The target is aspartate dehydrogenase from Sporofaciens musculi.

Target sequence: MFHLFRKTKINPVTEKYDPNIQKPVLRCSICTGEQVAGFKDLHTGKFTDIMLIRNEKDLEAFKEQYGVTELTKEF

Starting nanobody binder, numbered sequentially along the chain: QVQLAESGGGLVQAGGSLRLSCAASGRTSGILTLGWFRQAPGKERDFVAGIFLVLGITYYADSVKGRFTITRDNYKNTLYLQMDSLKPEDTAVYYCKGVQRPGGGGGTESVWGQGTLVTVSS

Predicted starting complex, target first:
């Protein structure tokens, strides 16, 4: 029986970010009520969306995957 | 869809306090945010204060920070706005706004209350 070592089954790699270039941000939209975790470039201010946060578990998953302890809240 | 009803508006002297209530009824599940906006005569509707319910994050307009406080009573499905140190420039109709995700995973919808008038006399 051949299957199917689906690579999406395991995600062991912790991604890294460069704190000299970007900061972790939780963007909170007053208009839509959505909260998105991502990174903001410290020089350009460009925000890169990484993960929609629907609950506390999503936030903890983002922190673990990227080695982030705290996020700045932006509105 | 949720239904929102404001109460607690009235006339108060400058330096005084009021507490506004926003009672949520109907389909109250899936609410993402609840918040307060205000509209003074001849002006656009401005954000005052709100809460993101998933993480309990509050946010205040700069003009009301330190004077206004949001609280909740989950038992009554009610959002409160405690307004202290009121100024004549706080005179406006205050509206409650909710943003709700409908059942079934669709997008979000905004719902407004009817408004409650706050008048602050000098």
């Amino acid at each position: 029986m051949f299957h199917l070592f689906r690579k999406t089954k395991i995600n062991p790699v912790t991604e890294k970010y460069d704190p000299n270039i970007q900061k972790p941000v939780l963007r909170c939209s007053i208009c839509t009520g959505e909260q998105v975790a991502g990174f903001k470039d410290l020089h350009t201010g460009k925000f890169t969306d990484i993960m929609l946060i629907r609950n506390e578990k999503d936030l903890e998953a983002f922190k673990e995957q990227y080695g982030v302890t705290e996020l700045t809240k932006e509105f | 869809q949720v239904q929102l009803a404001e109460s607690g508006g009235g006339l108060v002297q400058a330096g005084g306090s009021l507490r506004l209530s926003c009672a949520a009824s109907g389909r109250t599940s899936g609410i993402l945010t609840l918040g307060w906006f205000r509209q003074a005569p001849g002006k656009e509707r401005d954000f005052v204060a709100g809460i993101f319910l998933v993480l309990g994050i509050t946010y205040y307009a700069d003009s009301v920070k330190g004077r206004f406080t949001i609280t909740r009573d989950n038992y009554k499905n009610t959002l409160y706005l405690q307004m202290d140190s009121l100024k004549p420039e706080d005179t406006a109709v205050y509206y409650c706004k909710g943003v709700q995700r409908p059942g079934g995973g669709g997008g979000t919808e905004s719902v407004w209350g009817q408004g409650t008038l706050v008048t602050v006399s000098s």

Every structure here, and every gain, loss or tie, is computed rather than measured.

Problem: Binder Leu32 and Thr33, in CDR1, both rest against target Gly33. Could Leu32Trp with Thr33Phe cost the binder some of its grip?

Solution: No, the predicted grip tightens, and this candidate becomes the best design so far. Trp32 touches target Gly33, Glu34 and Leu52, while Phe33 meets target Ile30. Binder Val54 gains target Ile53 and Arg54, and binder Leu55 forms a backbone hydrogen bond to target Gln35. The large rings probably cover more surface, though neither earns the credit alone.

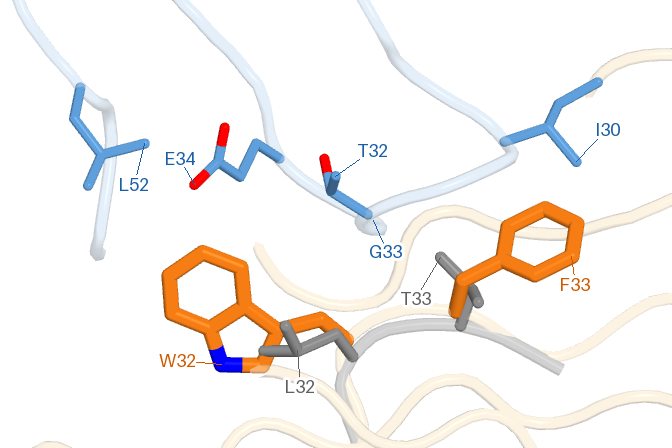
Leu32Trp and Thr33Phe near target Ile30, Gly33, Glu34 and Leu52, with old side chains gray, new ones orange and target residues blue. The close-ups each come from a single predicted structure, whose polar contacts are dashed; some don't hold up in repeat predictions, and the text doesn't count them.

Problem: Binder Phe33 touches target Ile30. Leu55, in CDR2, contacts target Ile53, Glu56 and Leu59, as well as its hydrogen-bond partner Gln35. Would I regret ordering Phe33Tyr with Leu55Thr?

Solution: Probably: predicted binding is far worse, and no reliable complex emerges. Both mutations put hydroxyl groups beside greasy target residues, where shedding water may be costly.

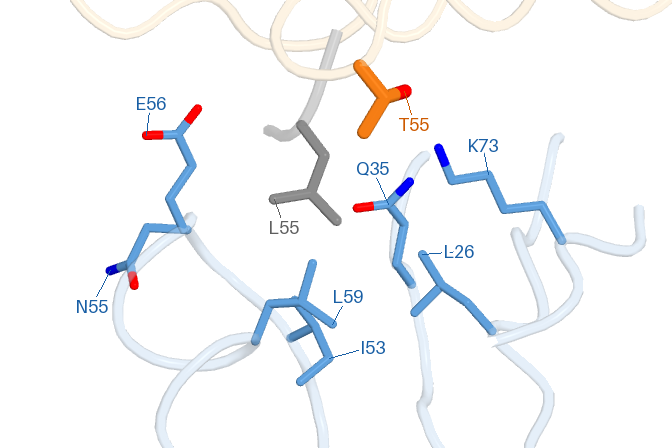
Leu55Thr near target Gln35, Ile53, Glu56 and Leu59.

Problem: In CDR2, binder Val54 touches target Ile53 and Arg54, and Tyr59 touches target Ile30 and Phe75. Does Val54Gln with Tyr59Phe beat the best design so far?

Solution: No, it is predicted to bind less well. Gln54 hydrogen-bonds to the target's Gly33 backbone and touches its Gln35 and Arg54. Phe59 leaves target Ile30 for Cys28, Lys73 and Glu74, keeping Phe75. Binder Leu55 loses its hydrogen bond. The new contacts may not repay those given up.

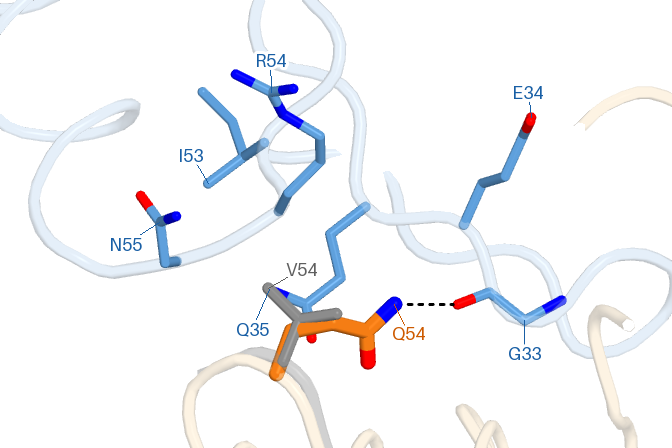
Val54Gln near target Gly33, Gln35, Ile53 and Arg54.

Problem: Binder Trp32 touches target Gly33, Glu34 and Leu52, while Gly56, in CDR2, has no lasting contact. Does Trp32Phe with Gly56Ser weaken or strengthen the grip?

Solution: It strengthens the predicted grip, and both mutations are kept. Phe32 retains target Gly33 and Glu34; Ser56 makes no steady contact. Binder Val54 trades target Ile53 and Arg54 for a backbone hydrogen bond to Gln35, binder Arg101 reaches target Arg54, and binder Phe33 leaves target Ile30. The smaller ring may seat better, or serine may steady CDR2.

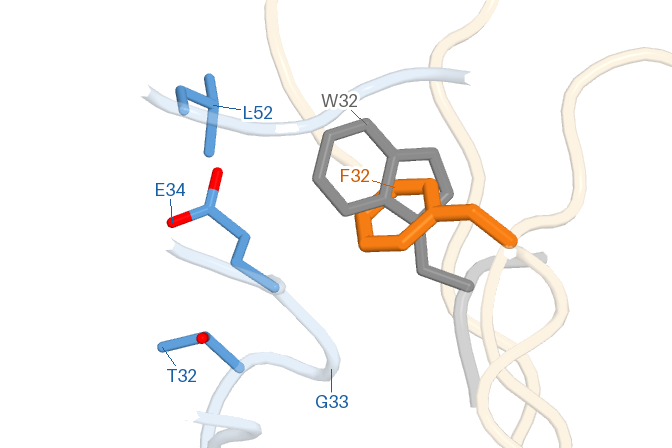
Trp32Phe near target Thr32, Gly33, Glu34 and Leu52.

Problem: Binder Phe52, in CDR2, lies across target Cys28, Ser29, Ile30, Gly33, Gln35 and Phe75. Binder Tyr59 shares target Ile30 and Phe75. Could Phe52Leu with Tyr59Val loosen the hold?

Solution: Yes, the predicted hold is far looser, with no dependable placement of the binder. Shrinking both aromatic side chains probably leaves this largely nonpolar patch poorly covered.

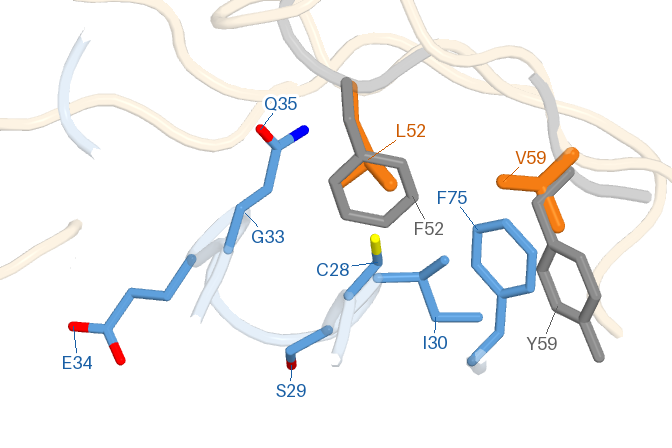
Phe52Leu and Tyr59Val near target Cys28, Ile30, Gln35 and Phe75.

Problem: Binder Glu109, in CDR3, has no persistent target contact. Is Glu109Asp an order I would regret?

Solution: Not really: predicted binding is about the same, and Glu109 stays. Asp109 finds no partner either. Shortening a side chain away from the target while keeping its charge presumably changes little.

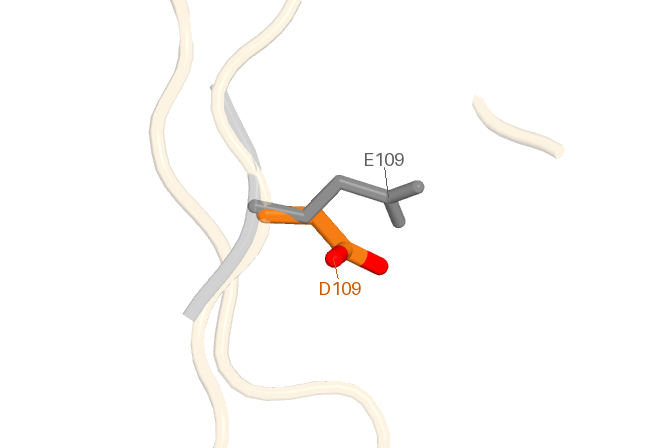
Glu109Asp, with no target residue close enough to draw.

Problem: Binder Phe52 covers the patch around target Ile30 and Phe75, and Leu55 now leans on target Leu59, in a helix. Does Phe52Asn with Leu55Lys make a better binder?

Solution: No, it is predicted to be much poorer, and no trustworthy binding arrangement appears. An amide and a charged amine both favor water, so they likely substitute badly for nonpolar contacts.

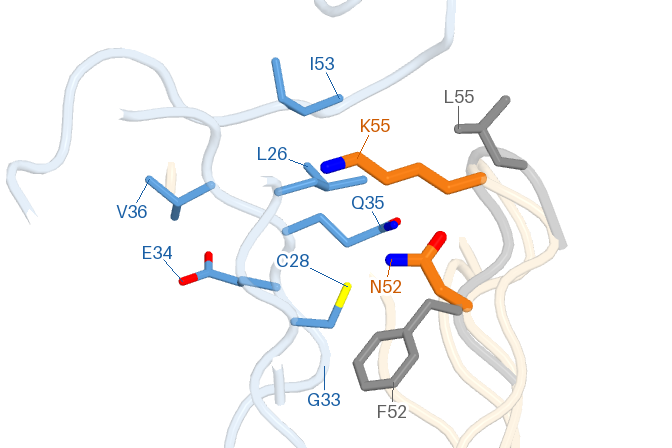
Phe52Asn and Leu55Lys laid onto the earlier design's pose, near target Leu26, Cys28, Gln35 and Ile53.

Problem: Binder Phe32 touches target Gly33 and Glu34, and Phe33 now touches target Gly33. Which way does Phe32Trp with Phe33Lys move the grip?

Solution: The predicted grip weakens greatly, and the binder finds no convincing position. Trp32 was tolerated earlier, so suspicion falls on Lys33, whose charge may be hard to bury here.

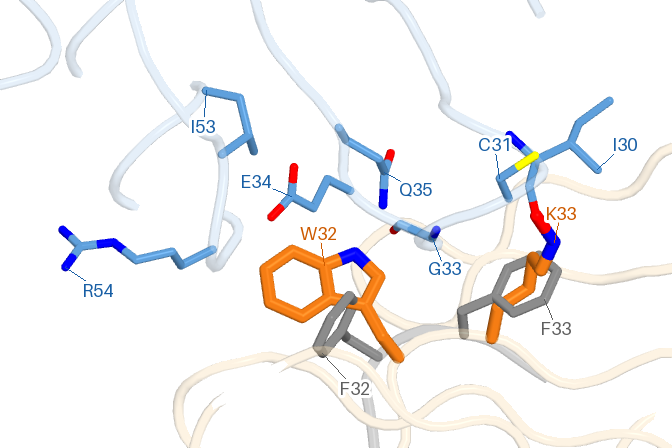
Phe32Trp and Phe33Lys near target Ile30, Gly33 and Glu34.

Problem: Binder Leu55 rests on target Leu59, and Val99, in CDR3, just grazes target Thr32. Could Leu55Gly with Val99Leu cost some grip?

Solution: Yes, the predicted loss is large. Gly55 makes a backbone hydrogen bond to target Glu56, Leu99 settles against target Thr32, and binder Val54 takes over target Leu59. However, binder Phe32 loses target Glu34, Phe33 loses target Gly33, and Lys97 loses its hydrogen bond to the target's Cys31 backbone. Glycine may loosen CDR2, or the larger leucine may displace its neighbors.

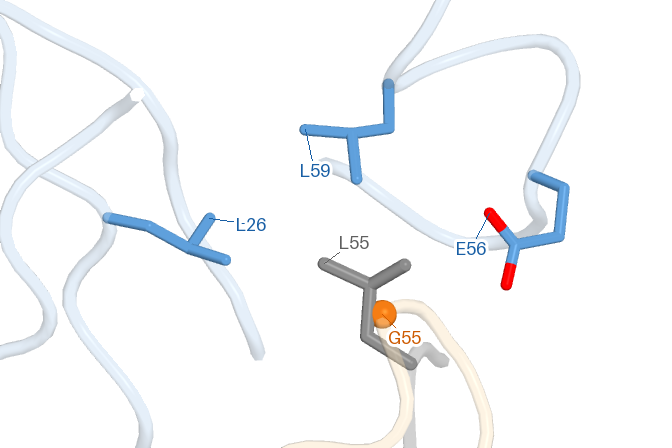
Leu55Gly near target Leu26, Glu56 and Leu59.

Problem: Binder Phe32 contacts target Gly33 and Glu34. Val54 touches target Asn55 and hydrogen-bonds through its backbone to target Gln35. Would I regret ordering Phe32Leu with Val54Leu?

Solution: Not really: predicted binding is essentially unchanged, and neither mutation is kept. Leu32 holds only target Gly33, while Leu54 spreads over target Gln35, Ile53, Arg54 and Asn55. Binder Thr108 gains a hydrogen bond to the target's Thr32 backbone, but binder Lys97 and Arg101 lose their contacts. Gains and losses seem to cancel.

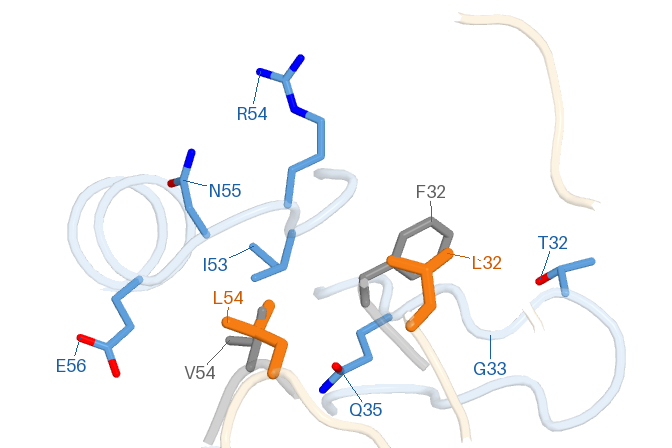
Val54Leu and Phe32Leu near target Gly33, Gln35, Ile53 and Arg54.

Problem: Binder Phe33 sits against target Gly33, and Leu55 against target Leu59. Is the version with Phe33Leu and Leu55Phe the better binder?

Solution: No, it fares far worse in prediction, without a credible bound structure. Both positions remain hydrophobic, which suggests that shape also matters at one or both.

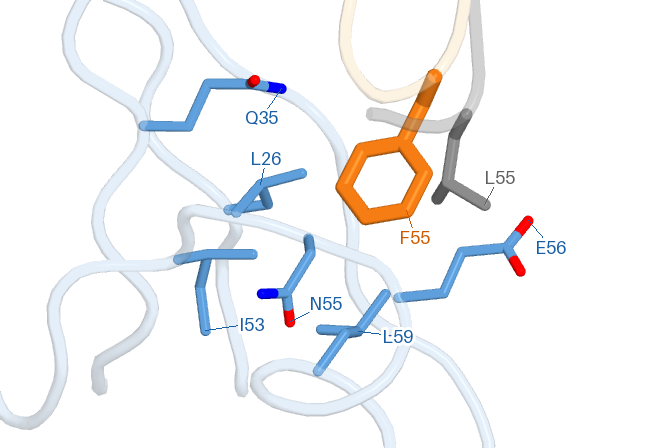
Leu55Phe near target Leu26, Ile53, Glu56 and Leu59.

Problem: Binder Arg101, in CDR3, lies against target Arg54. Does Arg101Ile weaken or strengthen the grip?

Solution: It sharply weakens the predicted grip. Ile101 still touches target Arg54, so the contacts do not explain the drop. Arginines can stack their flat ends despite sharing a charge, and isoleucine may lack that fit.

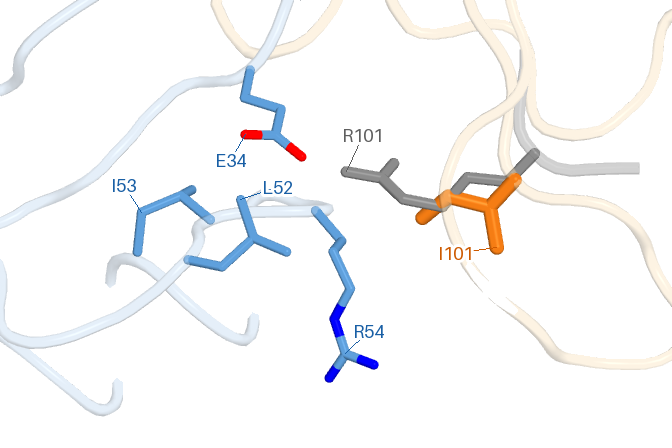
Arg101Ile near target Glu34, Leu52, Ile53 and Arg54.

Problem: Binder Phe32 meets target Gly33 and Glu34, and Val54 meets target Gln35 and Asn55. Could Phe32Leu with Val54Ile loosen the hold?

Solution: No, the predicted hold stays about as before, and the best design so far stands. Leu32 keeps target Gly33, and Ile54 touches target Arg54 and Asn55. Binder Phe33 and Phe37 reach target Ile30, while binder Lys97 and Arg101 again lose contact. Position 54 appears to accept slightly larger aliphatic side chains, at least alongside Leu32.

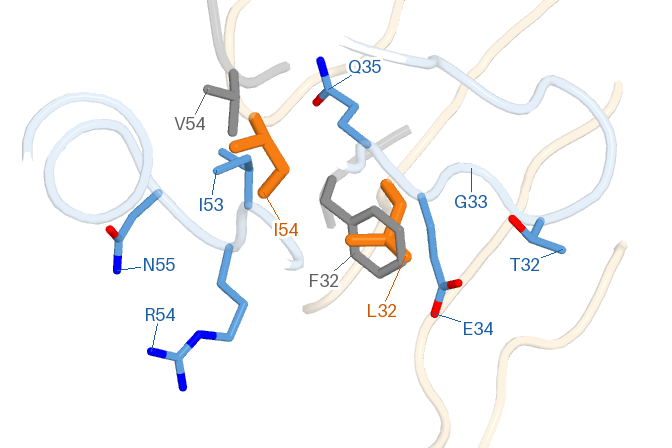
Val54Ile and Phe32Leu near target Gly33, Gln35, Arg54 and Asn55.

Problem: Binder Phe52 spans the patch from target Cys28 to Phe75, and Arg101 touches target Arg54. Is Phe52Trp with Arg101Lys something I would regret ordering?

Solution: Probably, since predicted binding gets worse. Trp52 keeps the old contacts and adds a hydrogen bond to the target's Ser29 backbone. Lys101 places its positive charge near target Arg54 without packing against it. That repulsion may be responsible, though the bulkier ring could contribute.

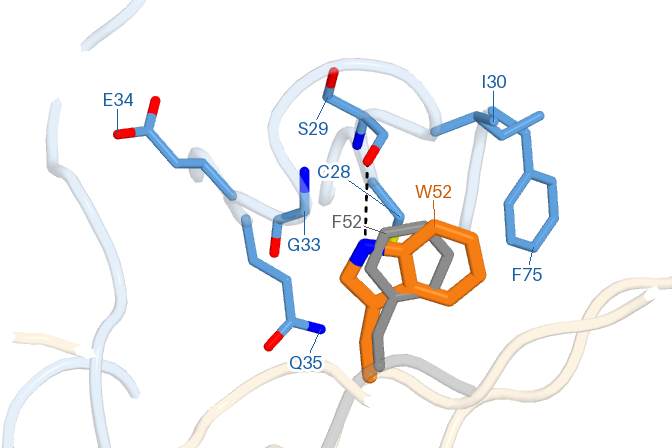
Phe52Trp near target Cys28, Ser29, Ile30, Gln35 and Phe75.

Problem: Binder Phe32 and Phe33 both touch target Gly33, and Phe32 also reaches target Glu34. Does Phe32Lys with Phe33Asn improve on the best design so far?

Solution: No, it is predicted to be a poorer binder. Both new residues touch target Gly33, and Asn33 hydrogen-bonds to the target's Ile30 backbone. Binder Arg101 leaves target Arg54 for a salt bridge with Glu34, while binder Val54 and Lys97 lose their hydrogen bonds. The new polar pairings apparently fail to replace those bonds and the rings.

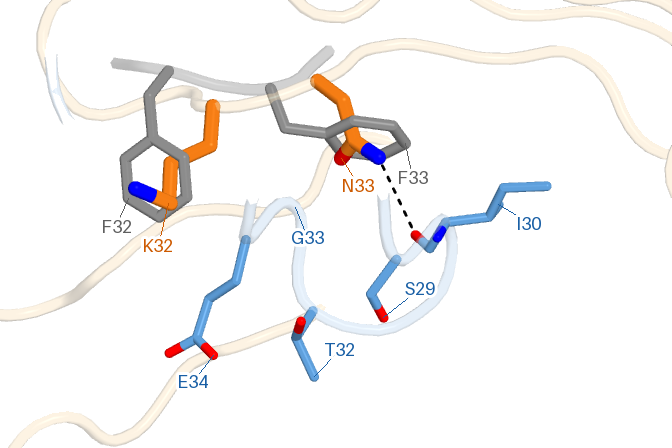
Phe32Lys and Phe33Asn near target Ile30, Gly33 and Glu34.

Problem: Binder Leu53, in CDR2, only brushes target Gln35. Does Leu53Asn weaken or strengthen the grip?

Solution: It strengthens the predicted grip, giving a new best design so far. Asn53 hydrogen-bonds to the target's Arg54 backbone, and binder Val54 regains target Ile53. This lone mutation likely helps by replacing an underused greasy side chain with an amide suited to the loop's backbone.

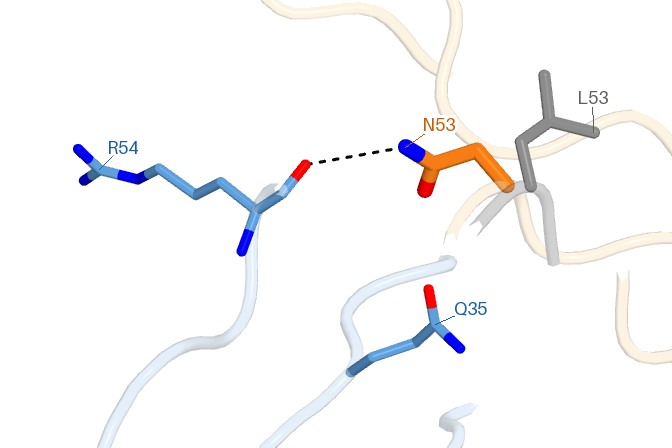
Leu53Asn near target Gln35 and Arg54.

Problem: Binder Phe32 touches target Gly33 and Glu34, and Phe52 covers target Cys28, Ser29, Ile30, Gly33, Gln35 and Phe75. Could Phe32Leu with Phe52Leu cost some grip?

Solution: Yes, the predicted grip is much looser. Leu32 loses target Glu34, Leu52 loses target Ser29 and Ile30, and binder Arg101 leaves target Arg54. Since Leu32 appeared in two neutral candidates, the missing ring at binder position 52 is the likelier cause.

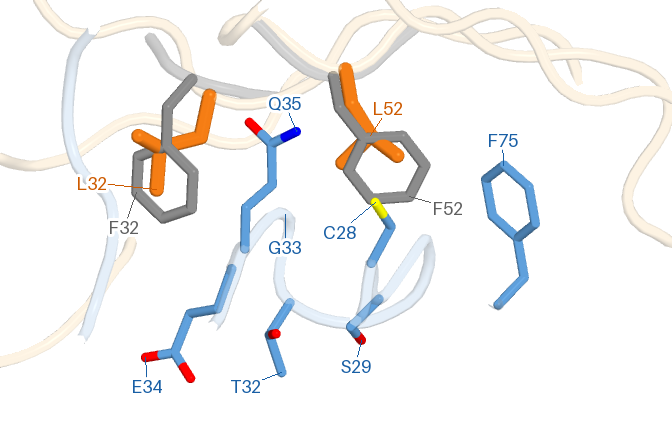
Phe52Leu and Phe32Leu near target Cys28, Ser29, Gly33, Gln35 and Phe75.

Problem: Binder Phe52 occupies that same patch, and Val99 lightly touches target Thr32. Would I regret ordering Phe52Tyr with Val99Leu?

Solution: Probably: predicted binding falls steeply, and no reliable complex forms. The added hydroxyl may not fit, but Val99Leu also appeared in an earlier large loss, so either mutation could be responsible.

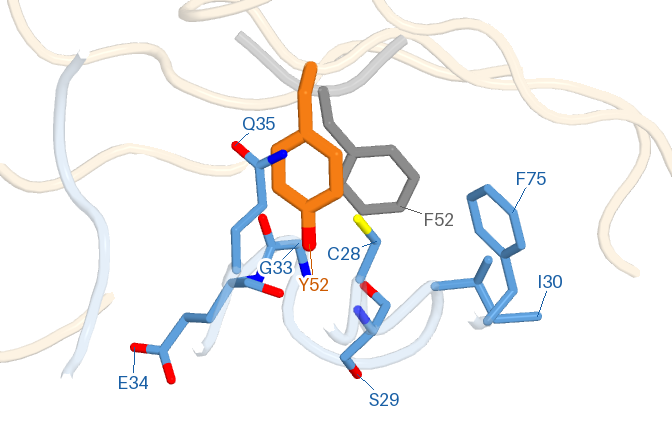
Phe52Tyr laid onto the earlier design's pose, near target Cys28, Ile30, Gln35 and Phe75.

The best design overall carries Leu32Phe, Thr33Phe, Leu53Asn and Gly56Ser. It is predicted to bind far better than the start, with a confidently modelled interface.

Final sequence: QVQLAESGGGLVQAGGSLRLSCAASGRTSGIFFLGWFRQAPGKERDFVAGIFNVLSITYYADSVKGRFTITRDNYKNTLYLQMDSLKPEDTAVYYCKGVQRPGGGGGTESVWGQGTLVTVSS

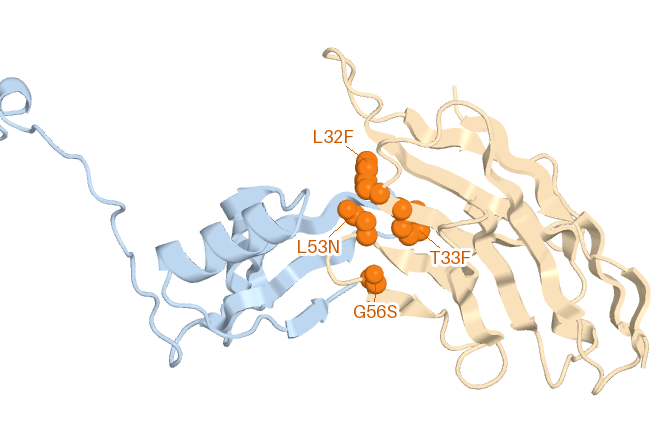
The final complex, with the target pale blue, the binder pale orange and side chains that differ from the start as orange spheres.

For this target, the predictions favor aromatic cover around its Ile30 and Phe75. Binder Phe52 is central, supported by framework Phe47 and by Ile57 and Tyr59. They also favor rings at binder positions 32 and 33 against target Gly33, although leucine can serve at 32 alongside a larger residue at 54.

Along target Ile53 to Leu59, they favor an aliphatic side chain at binder position 54, leucine at 55 and arginine at 101. Hydrogen bonds complete the modelled interface: binder Asn53 to the target's Arg54 backbone, binder Lys97 to its Cys31 backbone, and the binder's Val54 backbone to target Gln35.

The predictions disfavor isoleucine at binder position 101. They also discourage replacing binder Phe33, Phe52 or Leu55, or enlarging Val99, though that evidence comes from paired mutations. New hydrogen bonds do not guarantee a predicted gain; the clearest benefit comes where little existing contact is sacrificed.